Biochemist: How does a nanobody grip a mostly helical surface where leucines and aromatic rings lie among acidic and basic side chains? It has to cover the greasy parts without stranding a charge.

Structural biologist: That is the problem this site on a DinB-like domain-containing protein from Chloroflexota poses. Every structure and outcome we discuss is computed, and none reflects a measured affinity.

Biochemist: The target sequence is MKSEIIQSYLDLMDSQRETVLSMLDGLSDEQLWQRPAPKEWSIGEILDHNYLLMASFLPAVRNLYGWFGWYGRLRRSRTYATKIEDVYRDPKFPQWVGFLWTPRFNTRKPVPLEILKAELRGLHSDIRQFYEDKEEDILGSLHLYDPVFGWINLIVTLRIGIYHDQLHFDDVIKQFNEIKRMETP

The starting nanobody is QVQLQESGGGLVQPGGSLRLSCSASGSLSSINRAGWYRQALGKQRELVANIRDSGRAAYIDSVKGRFTISRDNAKNMVYLQMNSLKPEDTAVYFCNAEKFIFFAPLGKYNYWGQGTQVTVSS

Co-folded model of the target and the binder:
């Protein structure tokens, strides 16, 4: 039986992405990569940041499940978290994490929008392929350590990534709307 | 540290083919995104194609259907097969590799080769 909560999260991940990407059709490469201020990301940088974050955890999740899935079955819990509140809306969210958000290590050369779209869609397809056929209780019983969030299970890990995507997609929407406002006579 | 070395460039007639190779000194299996960029004289370096650890590839429109990127992790190689070459494909081609480490700063491990010249002579 496929997990209903996992399926709903994967559907949310894909739908929120497509809402934003469909808005961006017609942007020039200049508009895509122009930072609105010296310490703010361009739309292109935000999209690449969302990609890099999710791409960085997927191998860890795959390896943990592959090597320790059997162990997860032996130690599976009757209860495990499947939900978490949006940590990025919490006023107590650590301000020092802001140094991790700034574009300090992004060395990527600008690329066309269609490349960014293809990369995000492909990555989310790989995440879906991994998660959609996995046993929910094993995903809920295996944990990885995140320096910001501590020990989190593989279901909550996915949900946090989805919150992170939307946080930054909201920034993309804001910048897009400002660009359109400036283009209107 | 990953060191990248390109080979396979050269002079070719319009319509011809070349296969670029990129040799990596470290294991490519740890590389999440690898690709080829090019820089024509007086122009900015632009992406040509990239390929992920999953094998998924992406191409800029001007090379779709003509160029194919591939990777061979056992040989630590990334390839760019370039068919139906045009004079506008003339450029220095650079191999790129990116490693994403879950507990490390994103974007820190970005590696470049020194480039190989491709010239399509009319």
């Amino acid at each position: 039986m496929k997990s209903e909560i996992i399926q709903s999260y994967l559907d949310l991940m894909d739908s929120q992405r497509e809402t934003v990407l469909s808005m961006l059709d017609g942007l020039s490469d200049e508009q895509l990569w122009q930072r609105p201020a010296p310490k703010e990301w361009s739309i292109g940088e935000i999209l690449d940041h969302n990609y890099l974050l999710m791409a960085s955890f997927l191998p860890a999740v795959r390896n943990l499940y592959g090597w320790f899935g059997w162990y997860g079955r032996l130690r599976r819990s009757r209860t495990y978290a499947t939900k978490i509140e949006d940590v990025y809306r919490d006023p107590k969210f650590p301000q020092w994490v802001g140094f991790l958000w700034t574009p300090r290590f992004n060395t990527r050369k600008p690329v066309p929008l269609e490349i960014l779209k293809a990369e995000l869609r492909g990555l989310h397809s790989d995440i879906r392929q991994f998660y959609e056929d996995k046993e929910e209780d094993i995903l809920g019983s295996l944990h990885l350590y995140d320096p910001v969030f501590g020990w989190i299970n593989l279901i909550v890990t996915l949900r946090i990534g989805i919150y992170h995507d939307q946080l930054h997609f909201d920034d993309v929407i804001k910048q897009f709307n400002e660009i359109k406002r400036m283009e209107t006579p | 540290q990953v060191q990248l070395q390109e080979s396979g460039g050269g002079l070719v007639q319009p319509g011809g083919s070349l296969r670029l190779s990129c040799s990596a000194s470290g294991s490519l299996s740890s590389i999440n995104r690898a690709g080829w960029y090019r820089q024509a004289l007086g122009k900015q370096r632009e992406l040509v194609a990239n390929i992920r650890d999953s094998g998924r590839a992406a191409y800029i429109d001007s090379v779709k259907g003509r160029f194919t990127i591939s990777r061979d992790n056992a040989k630590n190689m990334v390839y760019l097969q370039m068919n139906s070459l045009k004079p506008e494909d003339t450029a220095v081609y650079f191999c790129n590799a990116e490693k994403f480490i879950f507990f490390a700063p994103l974007g820190k491990y970005n590696y470049w080769g020194q480039g190989t010249q491709v010239t399509v002579s009319s």

Numbering runs sequentially along each chain, with no antibody scheme. Each round builds on the best design so far, the parent sequence. What does p.Arg33Pro, in the binder's CDR1, do?

Structural biologist: It ranks far worse. Arg33 forms salt bridges with target Asp48 and Glu119 and lies against target Tyr51. With proline, the model cannot place the binder confidently. Proline removes the charge and constrains the backbone, and either could be responsible.

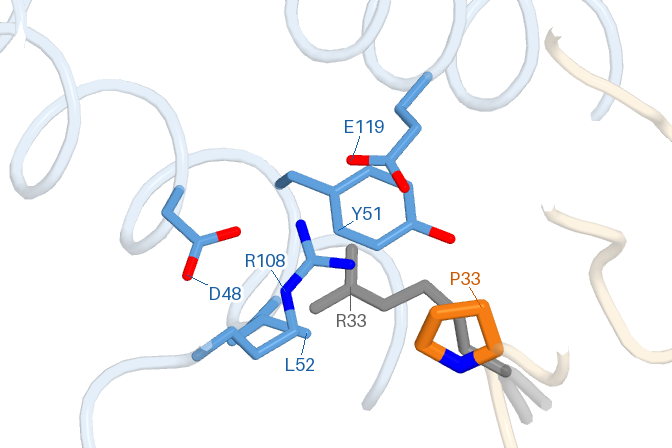
The p.Arg33Pro site near target Asp48, Tyr51 and Glu119, with the old side chain gray, the new one orange and target residues blue. Dashes in these pictures mark polar contacts in a single prediction; the text follows the consensus of the predictions, so the two can differ.

Biochemist: And p.Asn32Tyr with p.Arg33Ser, both in CDR1?

Structural biologist: The pair underperforms badly in silico. Asn32 only grazes target Ala55 and Pro59, so tyrosine adds bulk at the margin, while serine gives up arginine's salt bridges. No reliable pose emerges, and I cannot separate the two effects.

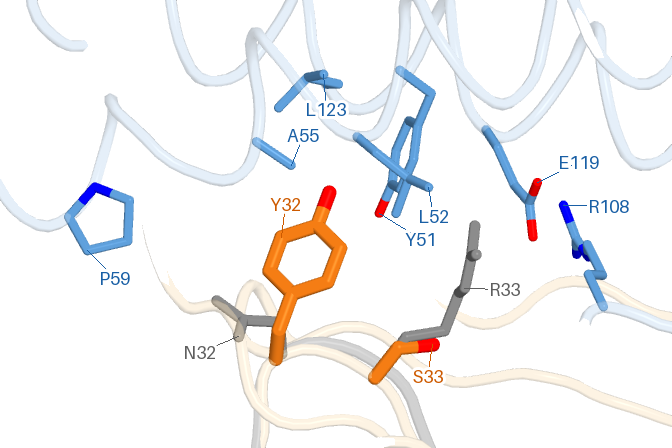
The p.Asn32Tyr and p.Arg33Ser variant laid onto the earlier pose, near target Tyr51, Ala55, Pro59 and Glu119.

Biochemist: What about p.Pro105Gly, in CDR3?

Structural biologist: That ranks better and becomes the parent sequence. Proline rests on target Phe105, whereas glycine just brushes target His49, Leu100 and Arg104. Binder Phe103 also leaves target Tyr145. Those changes hardly explain a gain, so I infer that a freer backbone lets the loop settle more comfortably.

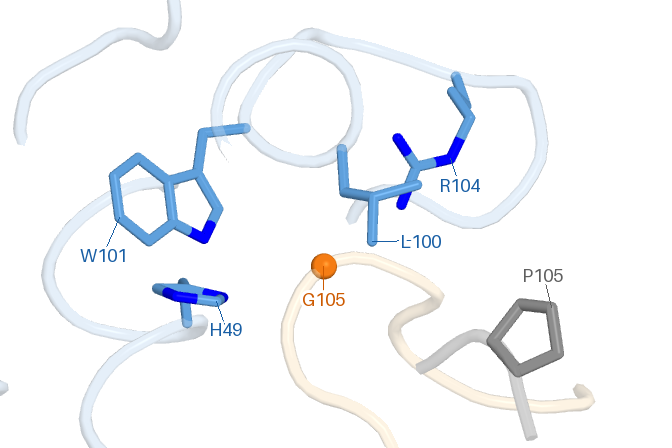
The p.Pro105Gly site near target His49, Leu100 and Arg104, with the old binder laid onto the new pose.

Biochemist: How do p.Gly105Lys and p.Lys108Pro fare together in that loop?

Structural biologist: They rank worse. The new Lys105 reaches target Leu100, and neighbouring loop contacts rearrange. Pro108 still touches target Leu52 but lacks Lys108's salt bridge to target Asp48 and backbone hydrogen bond to target Asn106. Those losses are plausible causes, though neither replacement is isolated.

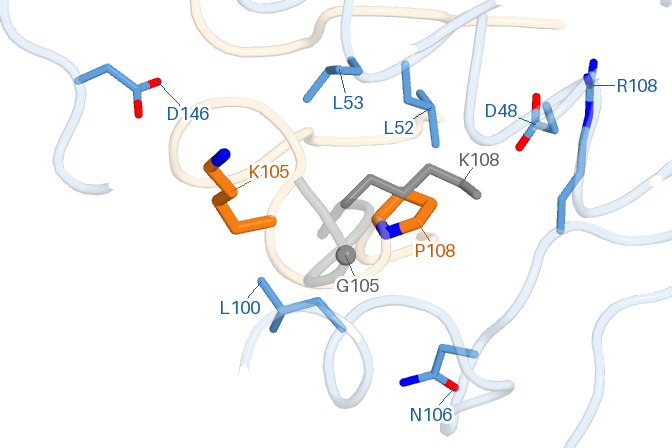
The p.Gly105Lys and p.Lys108Pro sites with target Asp48, Leu52, Leu100 and Asn106.

Biochemist: Suppose we combine p.Arg33Ile and p.Lys108Leu?

Structural biologist: The design ranks far worse, with no trustworthy pose. Both original side chains pair with target Asp48, and Arg33 also pairs with target Glu119. Hydrocarbon at both positions probably leaves Asp48 without a binder partner.

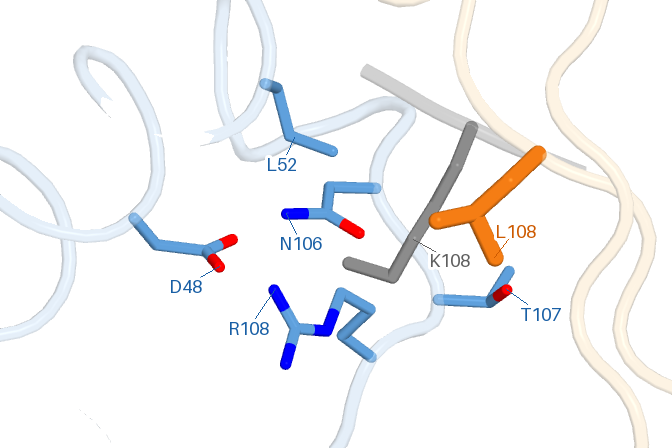
The p.Lys108Leu site with target Asp48, Leu52 and Asn106.

Biochemist: What happens with p.Gly105Ala?

Structural biologist: It underperforms the parent sequence in silico. The added methyl meets target Leu100, which glycine scarcely reaches, so the contacts don't explain the drop. Perhaps that small patch of packing fails to repay the lost backbone freedom.

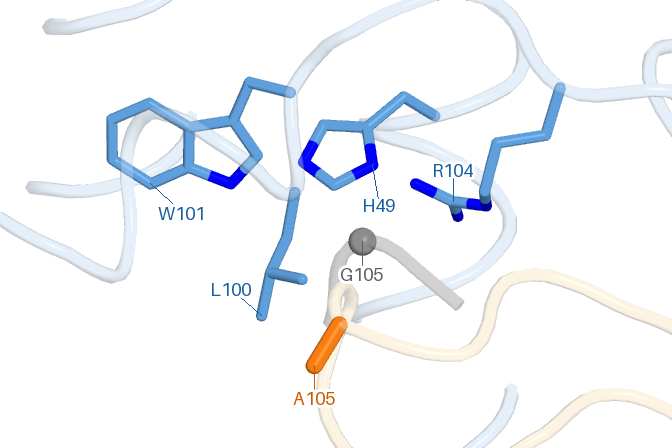
The p.Gly105Ala site with target His49, Leu100 and Arg104.

Biochemist: And p.Lys108Arg, in CDR3?

Structural biologist: Arginine outperforms lysine in silico and is carried forward. It keeps the links to target Asp48, Leu52 and Asn106, despite lying near the target's own Arg108. Elsewhere, binder Arg52 gains a hydrogen bond to target Tyr51, and binder Arg33 lets go of Asp48. The broad guanidinium group may suit that carboxylate better.

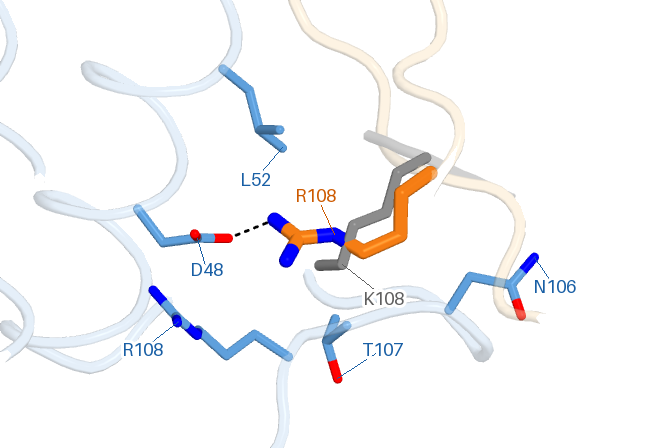
The p.Lys108Arg site with target Asp48, Leu52, Asn106 and Arg108.

Biochemist: What comes of p.Leu106Phe, also in CDR3?

Structural biologist: The ranking holds about level, so leucine stays. Leu106 touches target Leu100, while the ring lies against target His49 and Leu53. Binder Gly105 loses a backbone hydrogen bond to His49. It looks like an even exchange of contacts.

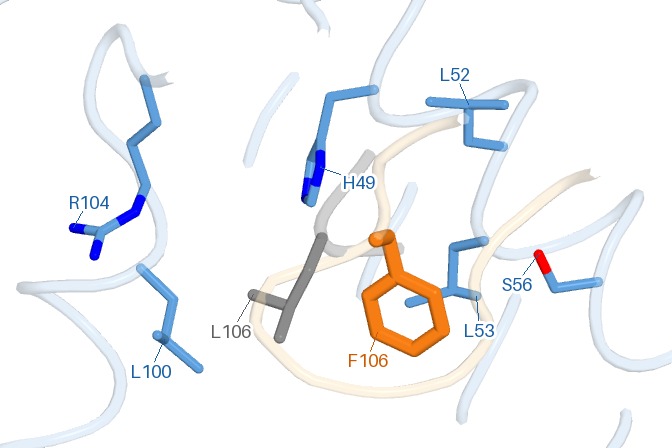
The p.Leu106Phe site with target His49, Leu53 and Leu100.

Biochemist: How about p.Asn50His in CDR2 with p.Phe103Met in CDR3?

Structural biologist: Together they make little difference and are not kept. Histidine preserves asparagine's hydrogen bond to target Glu119. Methionine retains phenylalanine's contact with target Pro147 but not Val148. Binder Arg45 gains packing on target Lys109, while binder Arg108 loses its bond to target Asn106. Both replacements roughly conserve their roles, which may explain the tie.

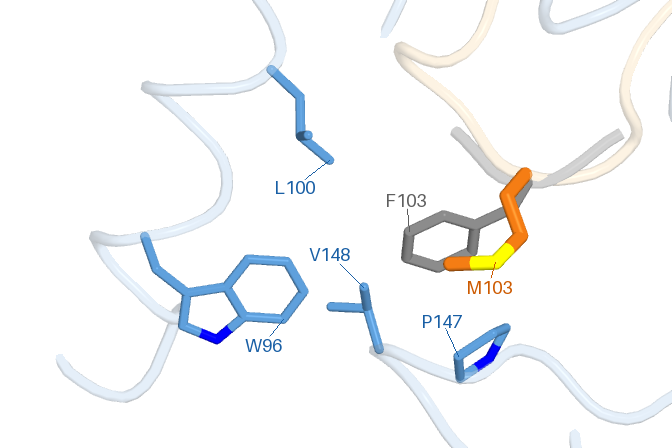
The p.Phe103Met site with target Pro147 and Val148.

Biochemist: What of p.Arg33Gln with p.Arg56His, in CDR1 and CDR2?

Structural biologist: This pair ranks better, giving a new parent sequence. Gln33 hydrogen-bonds to target Tyr51, giving up the Glu119 salt bridge but also removing a positive charge near target Arg108. His56 stays against target Gly122, loses the bond to its backbone, and replaces a salt bridge to target Asp126 with a hydrogen bond.

The pose shifts too: binder Leu106 moves from target Leu100 to Leu53, and binder Phe103 leaves target Pro147. Reduced repulsion may help, but neither replacement can take the credit alone.

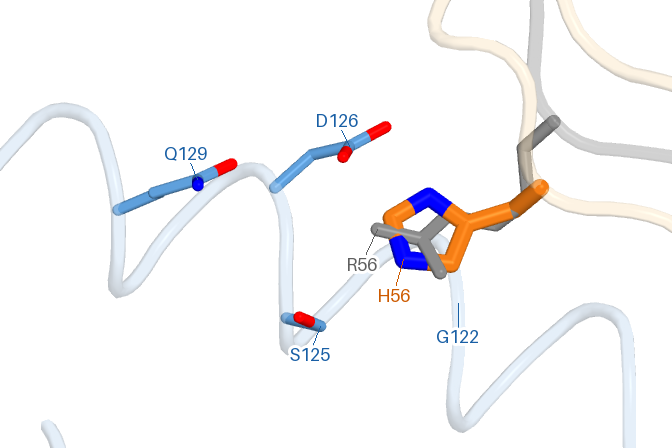
The p.Arg56His site with target Gly122, Ser125 and Asp126.

Biochemist: Then p.His56Gln?

Structural biologist: It ranks about the same, and histidine remains. Glutamine also sits against target Gly122 and hydrogen-bonds to target Asp126, suggesting that either polar side chain can do this job.

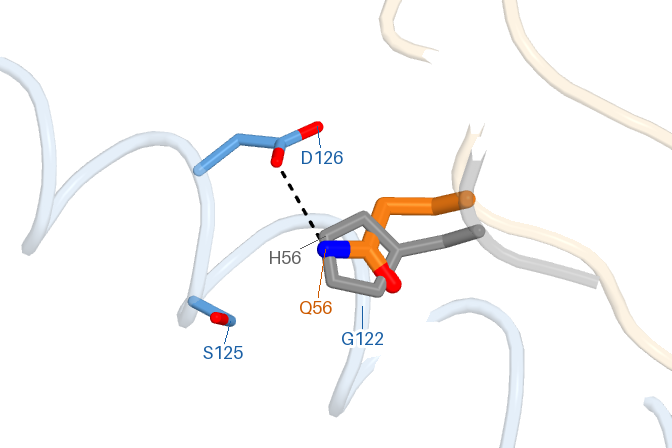
The p.His56Gln site with target Gly122, Ser125 and Asp126.

Biochemist: And p.Gln33Val together with p.His56Gln?

Structural biologist: Again there is no clear change, and the parent sequence stands. Gln56 keeps its target partners, Gly122 and Asp126, while valine loses the hydrogen bond to target Tyr51 and only skims it. Since Gln56 alone is neutral, that bond appears dispensable in this background.

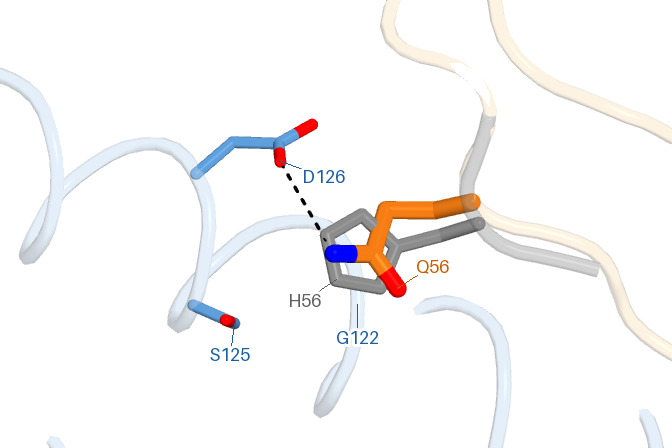
The p.His56Gln site in the double variant, with target Gly122 and Asp126.

Biochemist: Does p.Leu106Phe behave differently in the present parent sequence?

Structural biologist: It ties once more and is left out. Leucine now covers target Leu52 and Leu53, whereas phenylalanine turns to target His49 and Leu100. Either hydrophobic side chain seems to find something to rest on.

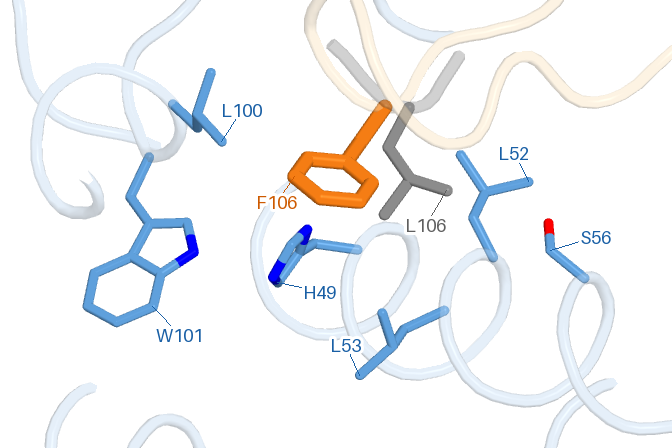
The p.Leu106Phe site with target His49, Leu52, Leu53 and Leu100.

Biochemist: What does p.Gly105Tyr do?

Structural biologist: It ranks roughly level, so glycine is retained. Where glycine hardly meets target Leu100, tyrosine lies against target Phe105, and binder Leu106 picks up target His49. Aromatic packing may repay the lost flexibility in a way alanine's methyl does not, although the parent sequence differs between those rounds.

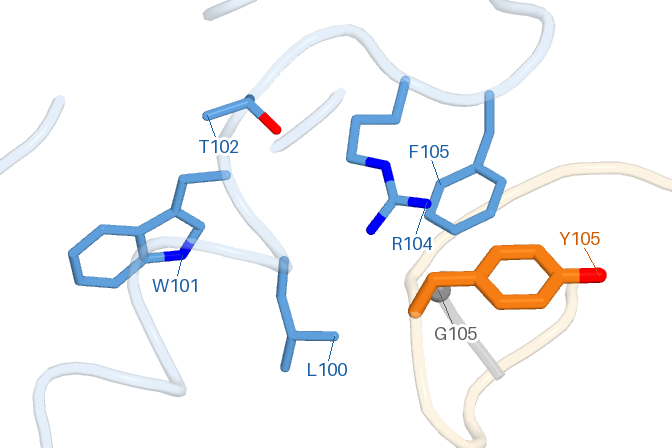
The p.Gly105Tyr site with target Leu100, Arg104 and Phe105.

Biochemist: And p.Asn32Thr in CDR1 with p.Asn50Gly in CDR2?

Structural biologist: That combination ranks far worse. Neither new residue holds a consistent contact with the target. Asn32 only brushes target Ala55, but Asn50 hydrogen-bonds to target Glu119, so I suspect the loss of that bond. Still, both variants that alter position 32 do badly, and an effect on CDR1 shape is possible.

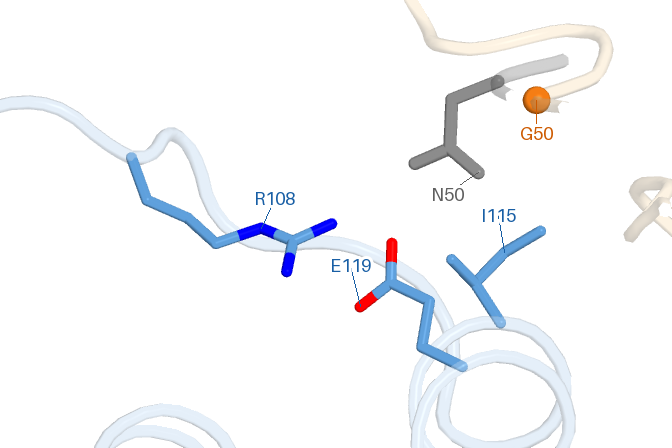
The p.Asn50Gly site with target Arg108, Ile115 and Glu119.

Biochemist: Which design comes out best overall?

Structural biologist: The one carrying p.Arg33Gln, p.Arg56His, p.Pro105Gly and p.Lys108Arg. It far outperforms the start in silico, and its predicted interface is confident.

Its sequence is QVQLQESGGGLVQPGGSLRLSCSASGSLSSINQAGWYRQALGKQRELVANIRDSGHAAYIDSVKGRFTISRDNAKNMVYLQMNSLKPEDTAVYFCNAEKFIFFAGLGRYNYWGQGTQVTVSS

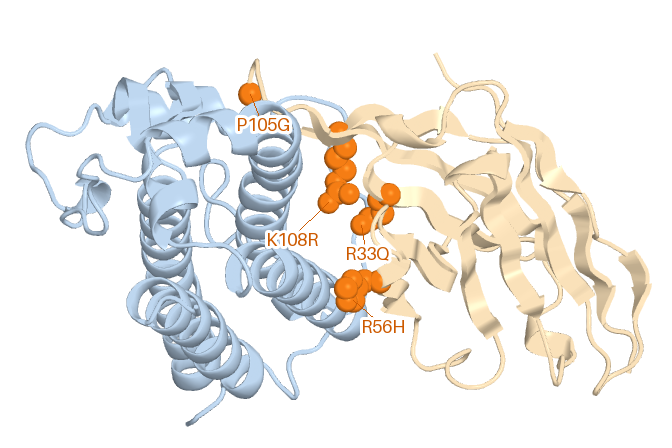
The whole final complex, with the target pale blue, the binder pale orange and side chains that differ from the start as orange spheres.

Biochemist: So what does this target want from a binder?

Structural biologist: The predictions favor hydrophobic cover with well-placed polar partners. Binder Phe100, Phe102 and Leu106 cover the target stretch from Tyr51 to Phe57, with phenylalanine also acceptable at 106. Framework Leu47, Ala58 and Ile60 gather around target Ile115. Of these, only 106 is varied, so the others' importance is inferred from the model.

For the target's acids, the predictions favor binder Arg108 at Asp48, a hydrogen-bonding residue at binder position 50 for Glu119, and binder Arg52, Ser54 and histidine or glutamine at 56 around Asp126. In that setting, binder position 33 needs no charge and takes glutamine or valine. Position 105 suits glycine and tolerates tyrosine.

They disfavor proline at binder position 33 and proline or alanine at 105. With less certainty, because the replacements come in pairs, they also argue against altering binder Asn32, stripping the side chain from position 50, or leaving target Asp48 without a positive partner.